Target, elongation factor 1-beta from a TACK group archaeon (possibly a single domain): MAENALLIEIIPDDPDVNLDEILKKIQDTLPADVTLKDYKVEPFVFGLNKLKIMLIIPEKEGLTTEIEETINSIPGISAEILSITRL

Starting nanobody (VHH), numbered sequentially rather than by an antibody scheme: QVQLVEYGGGSVQAGGYLRLSCVASGSVSSINIEGWYRQAPGKERELVASITKDGKIKYADSVKGRFTISRDNAKNTVYLQMNSLKPEDTAVYYCAALARGKRALDYWGQGTQVTVSS

Here is the predicted structure of the unmutated complex.
């Protein structure tokens, strides 16, 4: 079946937010048919780091919205889908 | 949308002091972190100091113990007190702000020159 690659950027509210813990929380809360393919921690501004993740997801109605809302419900961060690529 | 305006730049002898202020207007409630960058001629812009909405502060190693950042929420103003100034502190100082959820540092003041003579 068709799959999509989602590139998501996660920015912490302050430098005390532990991005390793955020990544683990994301993995624990995502649906079973969503695969974390890769991640990267990059410098950002004001001494923050940002977390980029790549998820492989099936084409399902509403799944992209569900994922974005689920990740954004995690305290201390904000997330934005940067791209969606059909595989 | 956020607008930032710097005040307080100028010329001073080494060992002196200056106080910069950055007045924010517009959608100021969206600001999550504010602070100061500086850029000396021929160098990249570098972080000097930052303060979060919750009051957490960070300084560049080169200014620790000499510079103090603070915020007056009633005036939407961030201050940078610069003591024990050195010629190496000579730069254009920029106020900057990051709104929650932004992927880039899009809000900058026009910059104010600080010149420290020996």
């Amino acid at each position: 079946m068709a799959e999509n690659a989602l590139l998501i950027e996660i920015i912490p509210d302050d430098p005390d937010v532990n991005l390793d813990e955020i990544l683990k929380k994301i993995q624990d809360t995502l649906p079973a048919d969503v695969t974390l393919k890769d991640y990267k921690v990059e410098p950002f501004v004001f001494g923050l780091n940002k977390l980029k993740i790549m998820l492989i997801i099936p084409e399902k109605e509403g799944l992209t919205t569900e994922i974005e809302e689920t990740i954004n419900s995690i305290p201390g961060i904000s997330a934005e889908i940067l791209s969606i690529t059909r595989l | 949308q956020v607008q930032l305006v710097e005040y307080g730049g100028g010329s001073v002898q080494a060992g002196g002091y200056l106080r910069l202020s950055c007045v924010a207007s517009g959608s100021v409630s969206s600001i999550n972190i504010e602070g100061w960058y500086r850029q000396a001629p021929g160098k990249e812009r570098e972080l000097v100091a930052s303060i979060t909405k919750d009051g957490k502060i960070k300084y560049a190693d080169s200014v620790k113990g000499r510079f103090t950042i603070s915020r007056d929420n009633a005036k939407n103003t961030v201050y940078l007190q610069m003591n024990s100034l050195k010629p190496e502190d000579t730069a254009v100082y920029y106020c900057a702000a990051l709104a929650r959820g932004k992927r880039a540092l899009d809000y900058w003041g026009q910059g104010t020159q600080v010149t420290v003579s020996s």

The site on the target comprised strand residues I11, P12, F44, V45, L48, I77, S78 and E80, and loop residues D13–D16, F46, G47 and G76. At the start, nanobody residues I33, Y37, L47, S50, L98 and L105 surrounded target F46, while K56, R100 and R103 formed salt bridges with acidic target side chains. All structures were modelled, and every effect on binding was inferred from how favorable the modelled interface looked, not measured. Mutations were made in the nanobody, and each mutant was compared with the parent, the best design up to that point.

G35W+R103F was predicted to be severely damaging, and the mutant could not be placed reliably on the target. G35 had sat at the edge of target F46, while R103 in CDR3 had lain against target E9, E80 and L82 and paired with E80. Crowding by tryptophan or loss of the salt bridge could have been responsible.

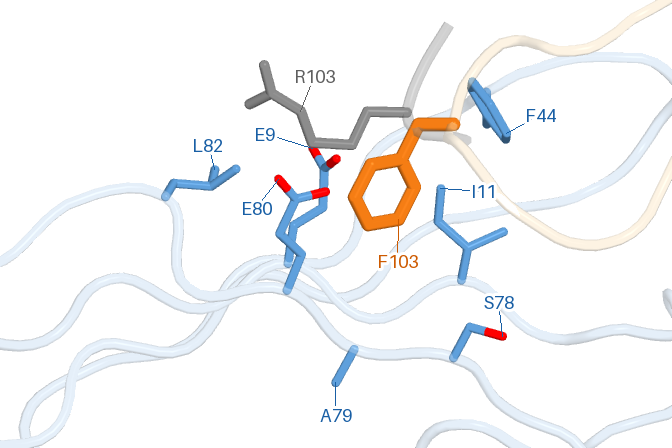
R103F near target E9, E80 and L82, with the old side chain in gray, the new one in orange and target residues in blue. Only one of the repeated predictions is pictured each time, with dashes for its possible hydrogen bonds; the text follows the consensus of the predictions, so the two can differ.

I33V, in CDR1, was predicted to be tolerated, and the parent was retained. The shorter valine still met target F46 but no longer reached L48, suggesting that the L48 contact was dispensable.

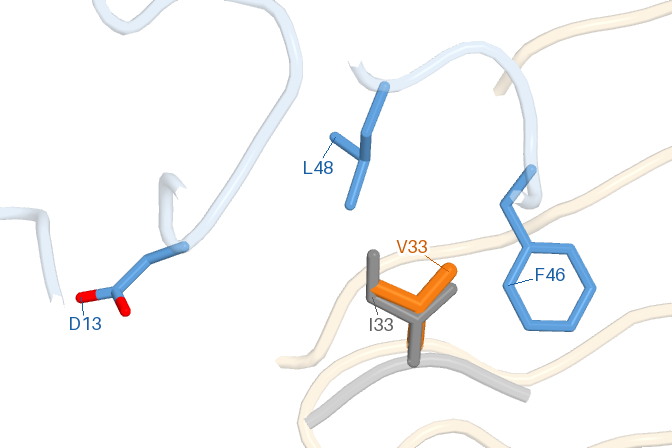
I33V with target D13, F46 and L48.

R100H+L105S came out level in the prediction and was not adopted. Histidine replaced the arginine's salt bridge to target D13 and hydrogen bond to the I77 backbone with a hydrogen bond to S78. Serine gave up the leucine's packing on target V45 and F46, but nanobody A104 and D106 picked up target I11 and V45, perhaps in compensation.

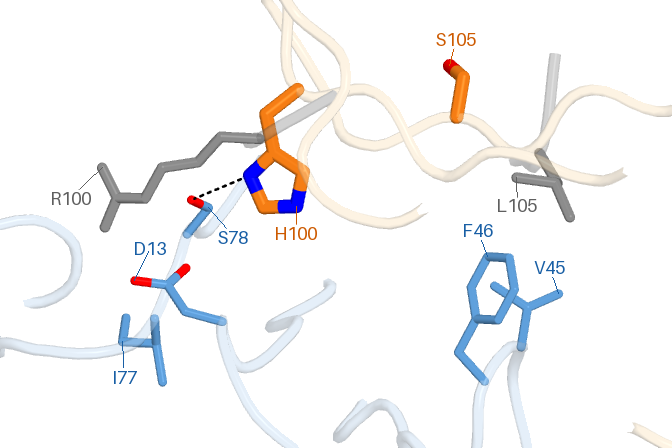
R100H+L105S with target D13, V45, F46, I77 and S78.

E34D was expected to make little difference and was also left out. Either acid only grazed target F46. The pose shifted, however: nanobody R100 gained a hydrogen bond to the target P12 backbone, while N32 lost its own to the D13 backbone.

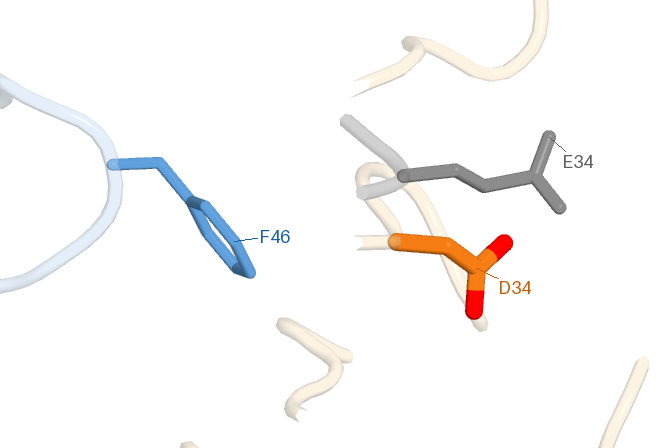
E34D beside target F46.

R103K+A104S came out behind in the prediction. Lysine kept the positive charge but merely brushed the target surface, without the arginine's packing or its salt bridge to E80. Position 104 remained marginal to target F44, so loss of the broad guanidinium group was the likelier cause.

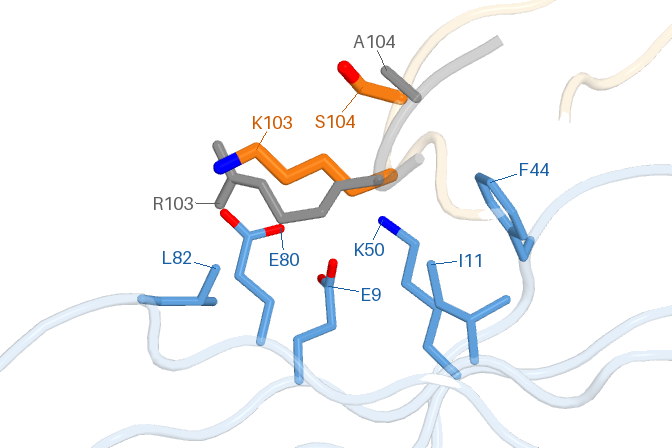
R103K+A104S with target E9, F44, E80 and L82.

K58Q+A96Y was expected to hurt badly, and no dependable binding mode emerged. K58 in CDR2 had rested on target G47, and A96 had just reached F46. Tyrosine may have been too bulky for the space beside that ring, although the two mutations were not separated.

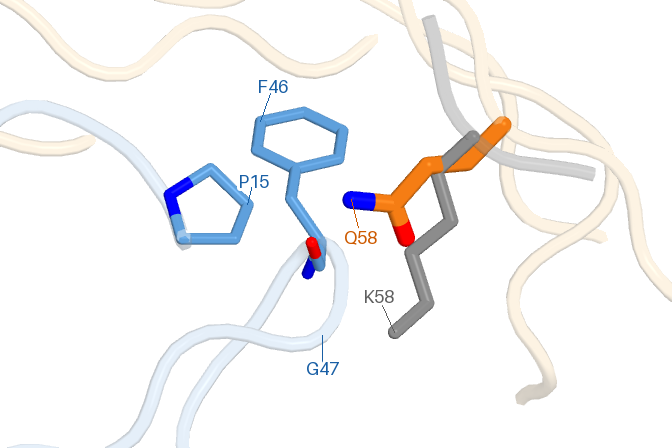
K58Q near target P15, F46 and G47.

For I57L+K58Y, the prediction was essentially unchanged, and the parent stayed. Position 57 made no stable target contact with either residue, and Y58 lost the lysine's contact with target G47. Lysine thus seemed unnecessary here, which cast more suspicion on A96Y in the preceding mutant.

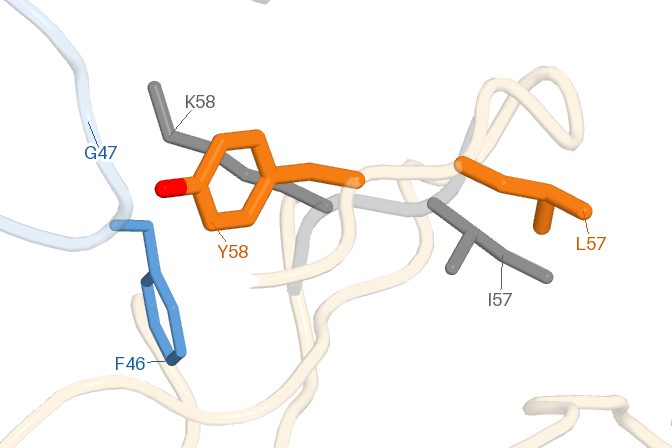
I57L+K58Y near target F46 and G47.

S50R+R100F was predicted to be advantageous and became the parent. Phenylalanine traded the arginine's polar bonds for packing on target I11, P12, D13 and S78, while R50 kept the serine's contact with F46 and extended to P15. Nanobody A104 and D106 also settled on target I11 and V45 as L105 withdrew. Covering the nonpolar I11–P12 patch plausibly outweighed an exposed salt bridge, but either mutation could have contributed.

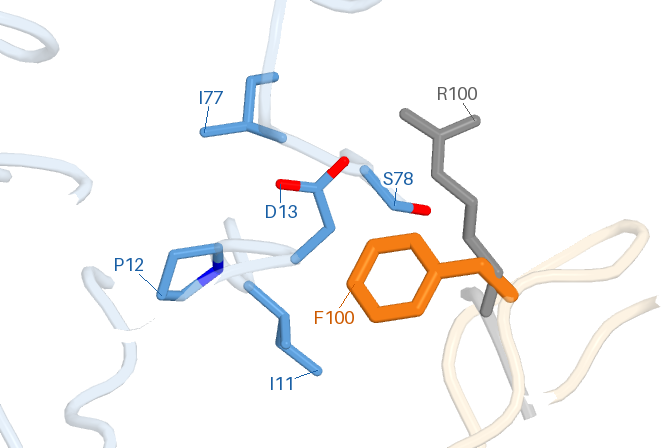
R100F with target I11, P12, D13, I77 and S78.

N32H+R50K fell far behind in the prediction, with no trustworthy placement on the target. In the parent, N32 had hydrogen-bonded to the target D13 backbone and R50 had lain against P15 and F46. Without a reliable model, the contacts could not show which mutation was at fault.

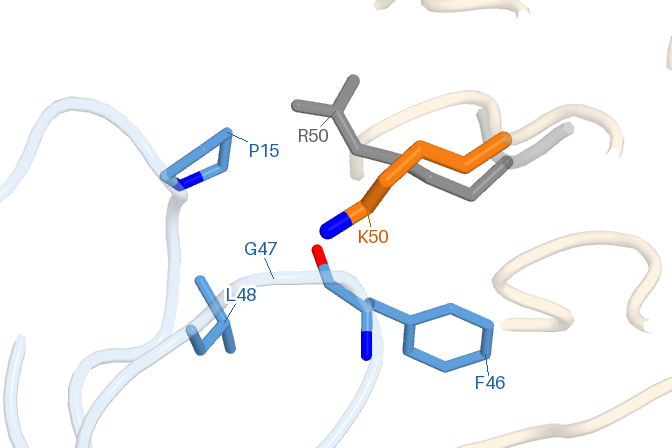
R50K, overlaid on the parent's pose, with target P15, F46, G47 and L48.

N32V was expected to help and was carried forward. Valine packed against target D13 in place of the asparagine's backbone hydrogen bond, and nanobody F100 additionally reached target I77. A compact nonpolar side chain may have fitted better here and let the aromatic ring seat more fully.

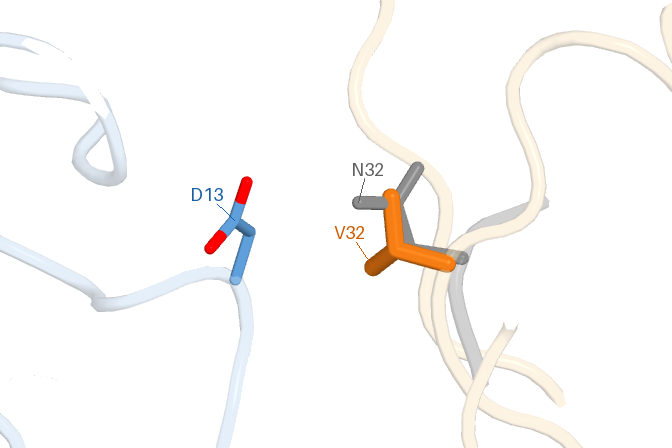
N32V against target D13.

A96N was predicted to be strongly damaging. Both alanine and asparagine packed on target F46, so no lost contact at this position accounted for the result. The larger, polar amide was probably ill suited to a tight hydrophobic space, consistent with the earlier outcome for the mutant containing A96Y.

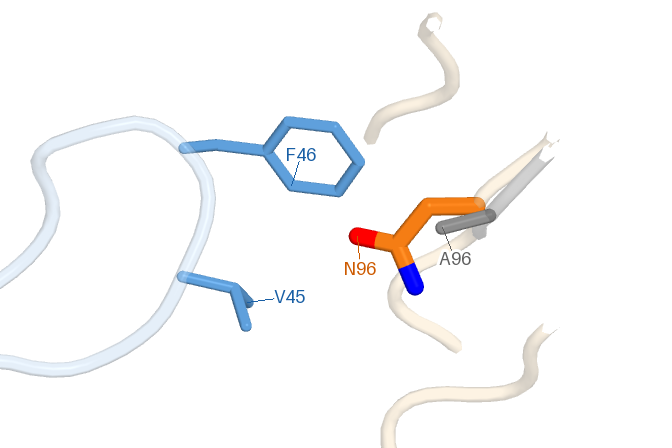
A96N with target V45 and F46.

R50S+D106V came out ahead in the prediction and was adopted as the parent. Valine extended the aspartate's contact with target V45 to F44, putting a hydrocarbon rather than a charge against this greasy strand. The restored S50 still met target F46. Elsewhere, nanobody I33 and K58 gained target D13 and P15, and D54 no longer sat close to the like charge of target D14. The valine was an appealing explanation, but was not tested alone.

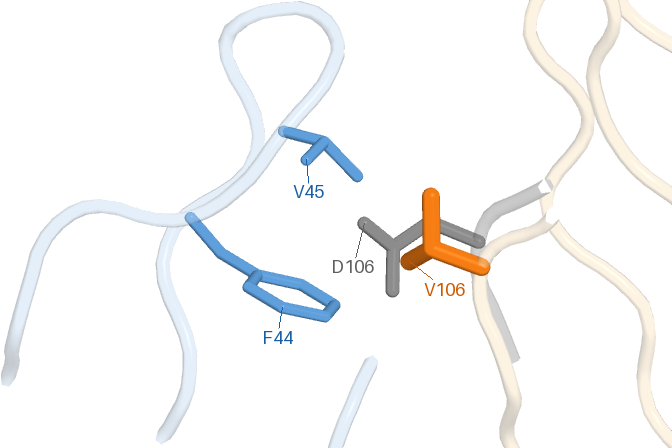
D106V with target F44 and V45.

With I33A+L98I, predicted binding was much poorer. Alanine kept only target F46 of the isoleucine's contacts, losing D13 and L48, whereas I98 held F46 and added V45. Nanobody D54 also returned to the vicinity of target D14. Since valine had been tolerated at 33, alanine may have been too small, though the altered branching at 98 could also have mattered.

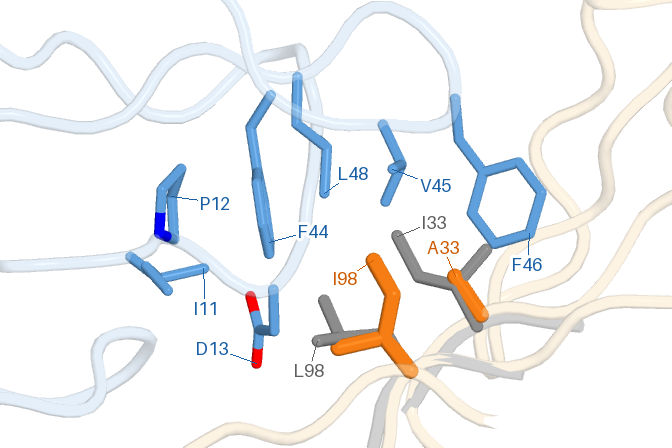
I33A+L98I with target D13, V45, F46 and L48.

L98N+F100A was expected to hurt substantially. Asparagine left target F46 for F44, and alanine kept none of the phenylalanine's packing on I11, P12, D13, I77 and S78. Hydrophobic cover was thus removed from both nonpolar patches at once, and the share of each was unresolved.

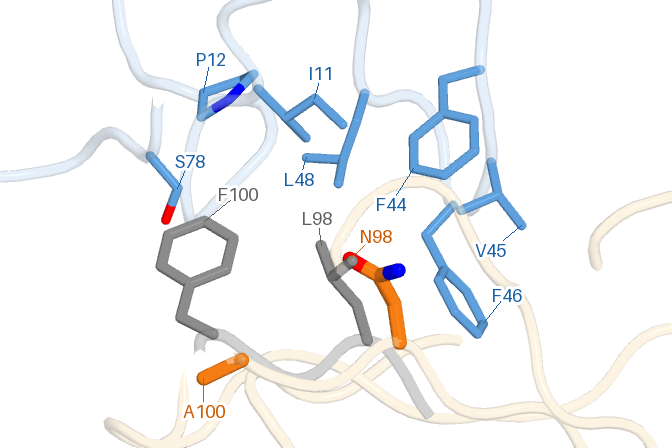
L98N+F100A with target I11, P12, F44, F46 and S78.

F100P+R103K came out well behind in the prediction. Proline retained only target S78 from the ring's footprint, and may also have constrained CDR3. Lysine still touched target E80 but, as before, formed no salt bridge with it.

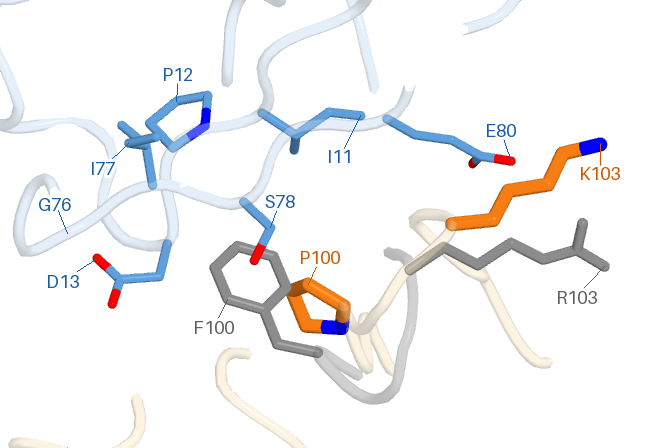
F100P+R103K with target I11, P12, D13, S78 and E80.

G35L+R103N was predicted to be highly damaging and gave no convincing complex. Leucine added bulk where glycine had skirted target F46, and the short, neutral asparagine could not have reproduced the arginine's salt bridge to E80. As with G35W+R103F, the two effects could not be distinguished.

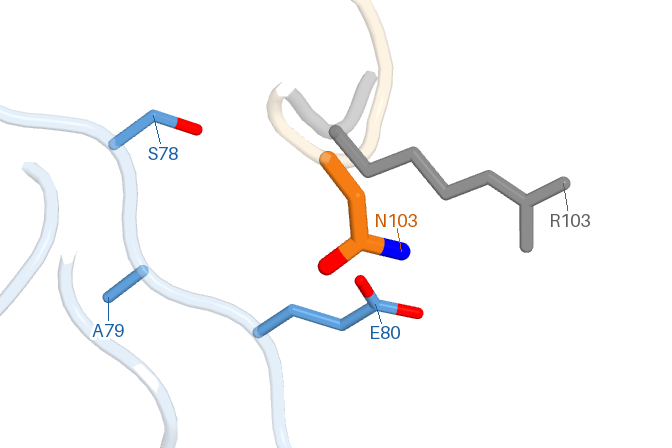
R103N, overlaid on the parent's pose, with target S78, A79 and E80.

The best design differed from the start by N32V+R100F+D106V. It came out far ahead of the start in the prediction, with a confidently modelled interface.

Final nanobody: QVQLVEYGGGSVQAGGYLRLSCVASGSVSSIVIEGWYRQAPGKERELVASITKDGKIKYADSVKGRFTISRDNAKNTVYLQMNSLKPEDTAVYYCAALAFGKRALVYWGQGTQVTVSS

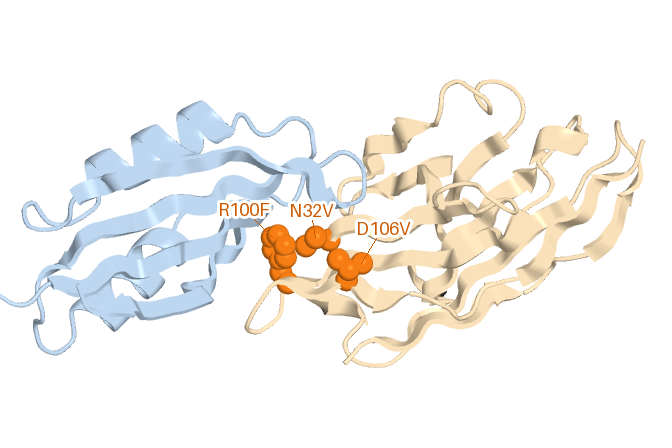
The final complex, with the target in pale blue, the nanobody in pale orange and side chains differing from the start as orange spheres.

Overall, the predictions favored a close, largely hydrophobic enclosure of target F46, formed by nanobody I33, Y37, L47, S50, A96 and L98, with Y37 also hydrogen-bonded to its backbone. Beside this they favored an aromatic ring at 100 over target I11, P12, D13, I77 and S78, and valines at 32 and 106 against target D13 and F44–V45, respectively. Only the gain from V32 was isolated. Positive charges met the target's acidic edges: R103 paired with E80, and K56, which was never varied, with D14 and D16.

The clearest thing to avoid was a larger, polar residue at nanobody position 96. Evidence from paired mutations also argued against bulk at 35, alanine at 33, asparagine at 98, alanine or proline at 100, and replacing R103, even with lysine. Positions 34, 57, 58 and 105 appeared more permissive, each accepting at least one substitution with little predicted effect on binding.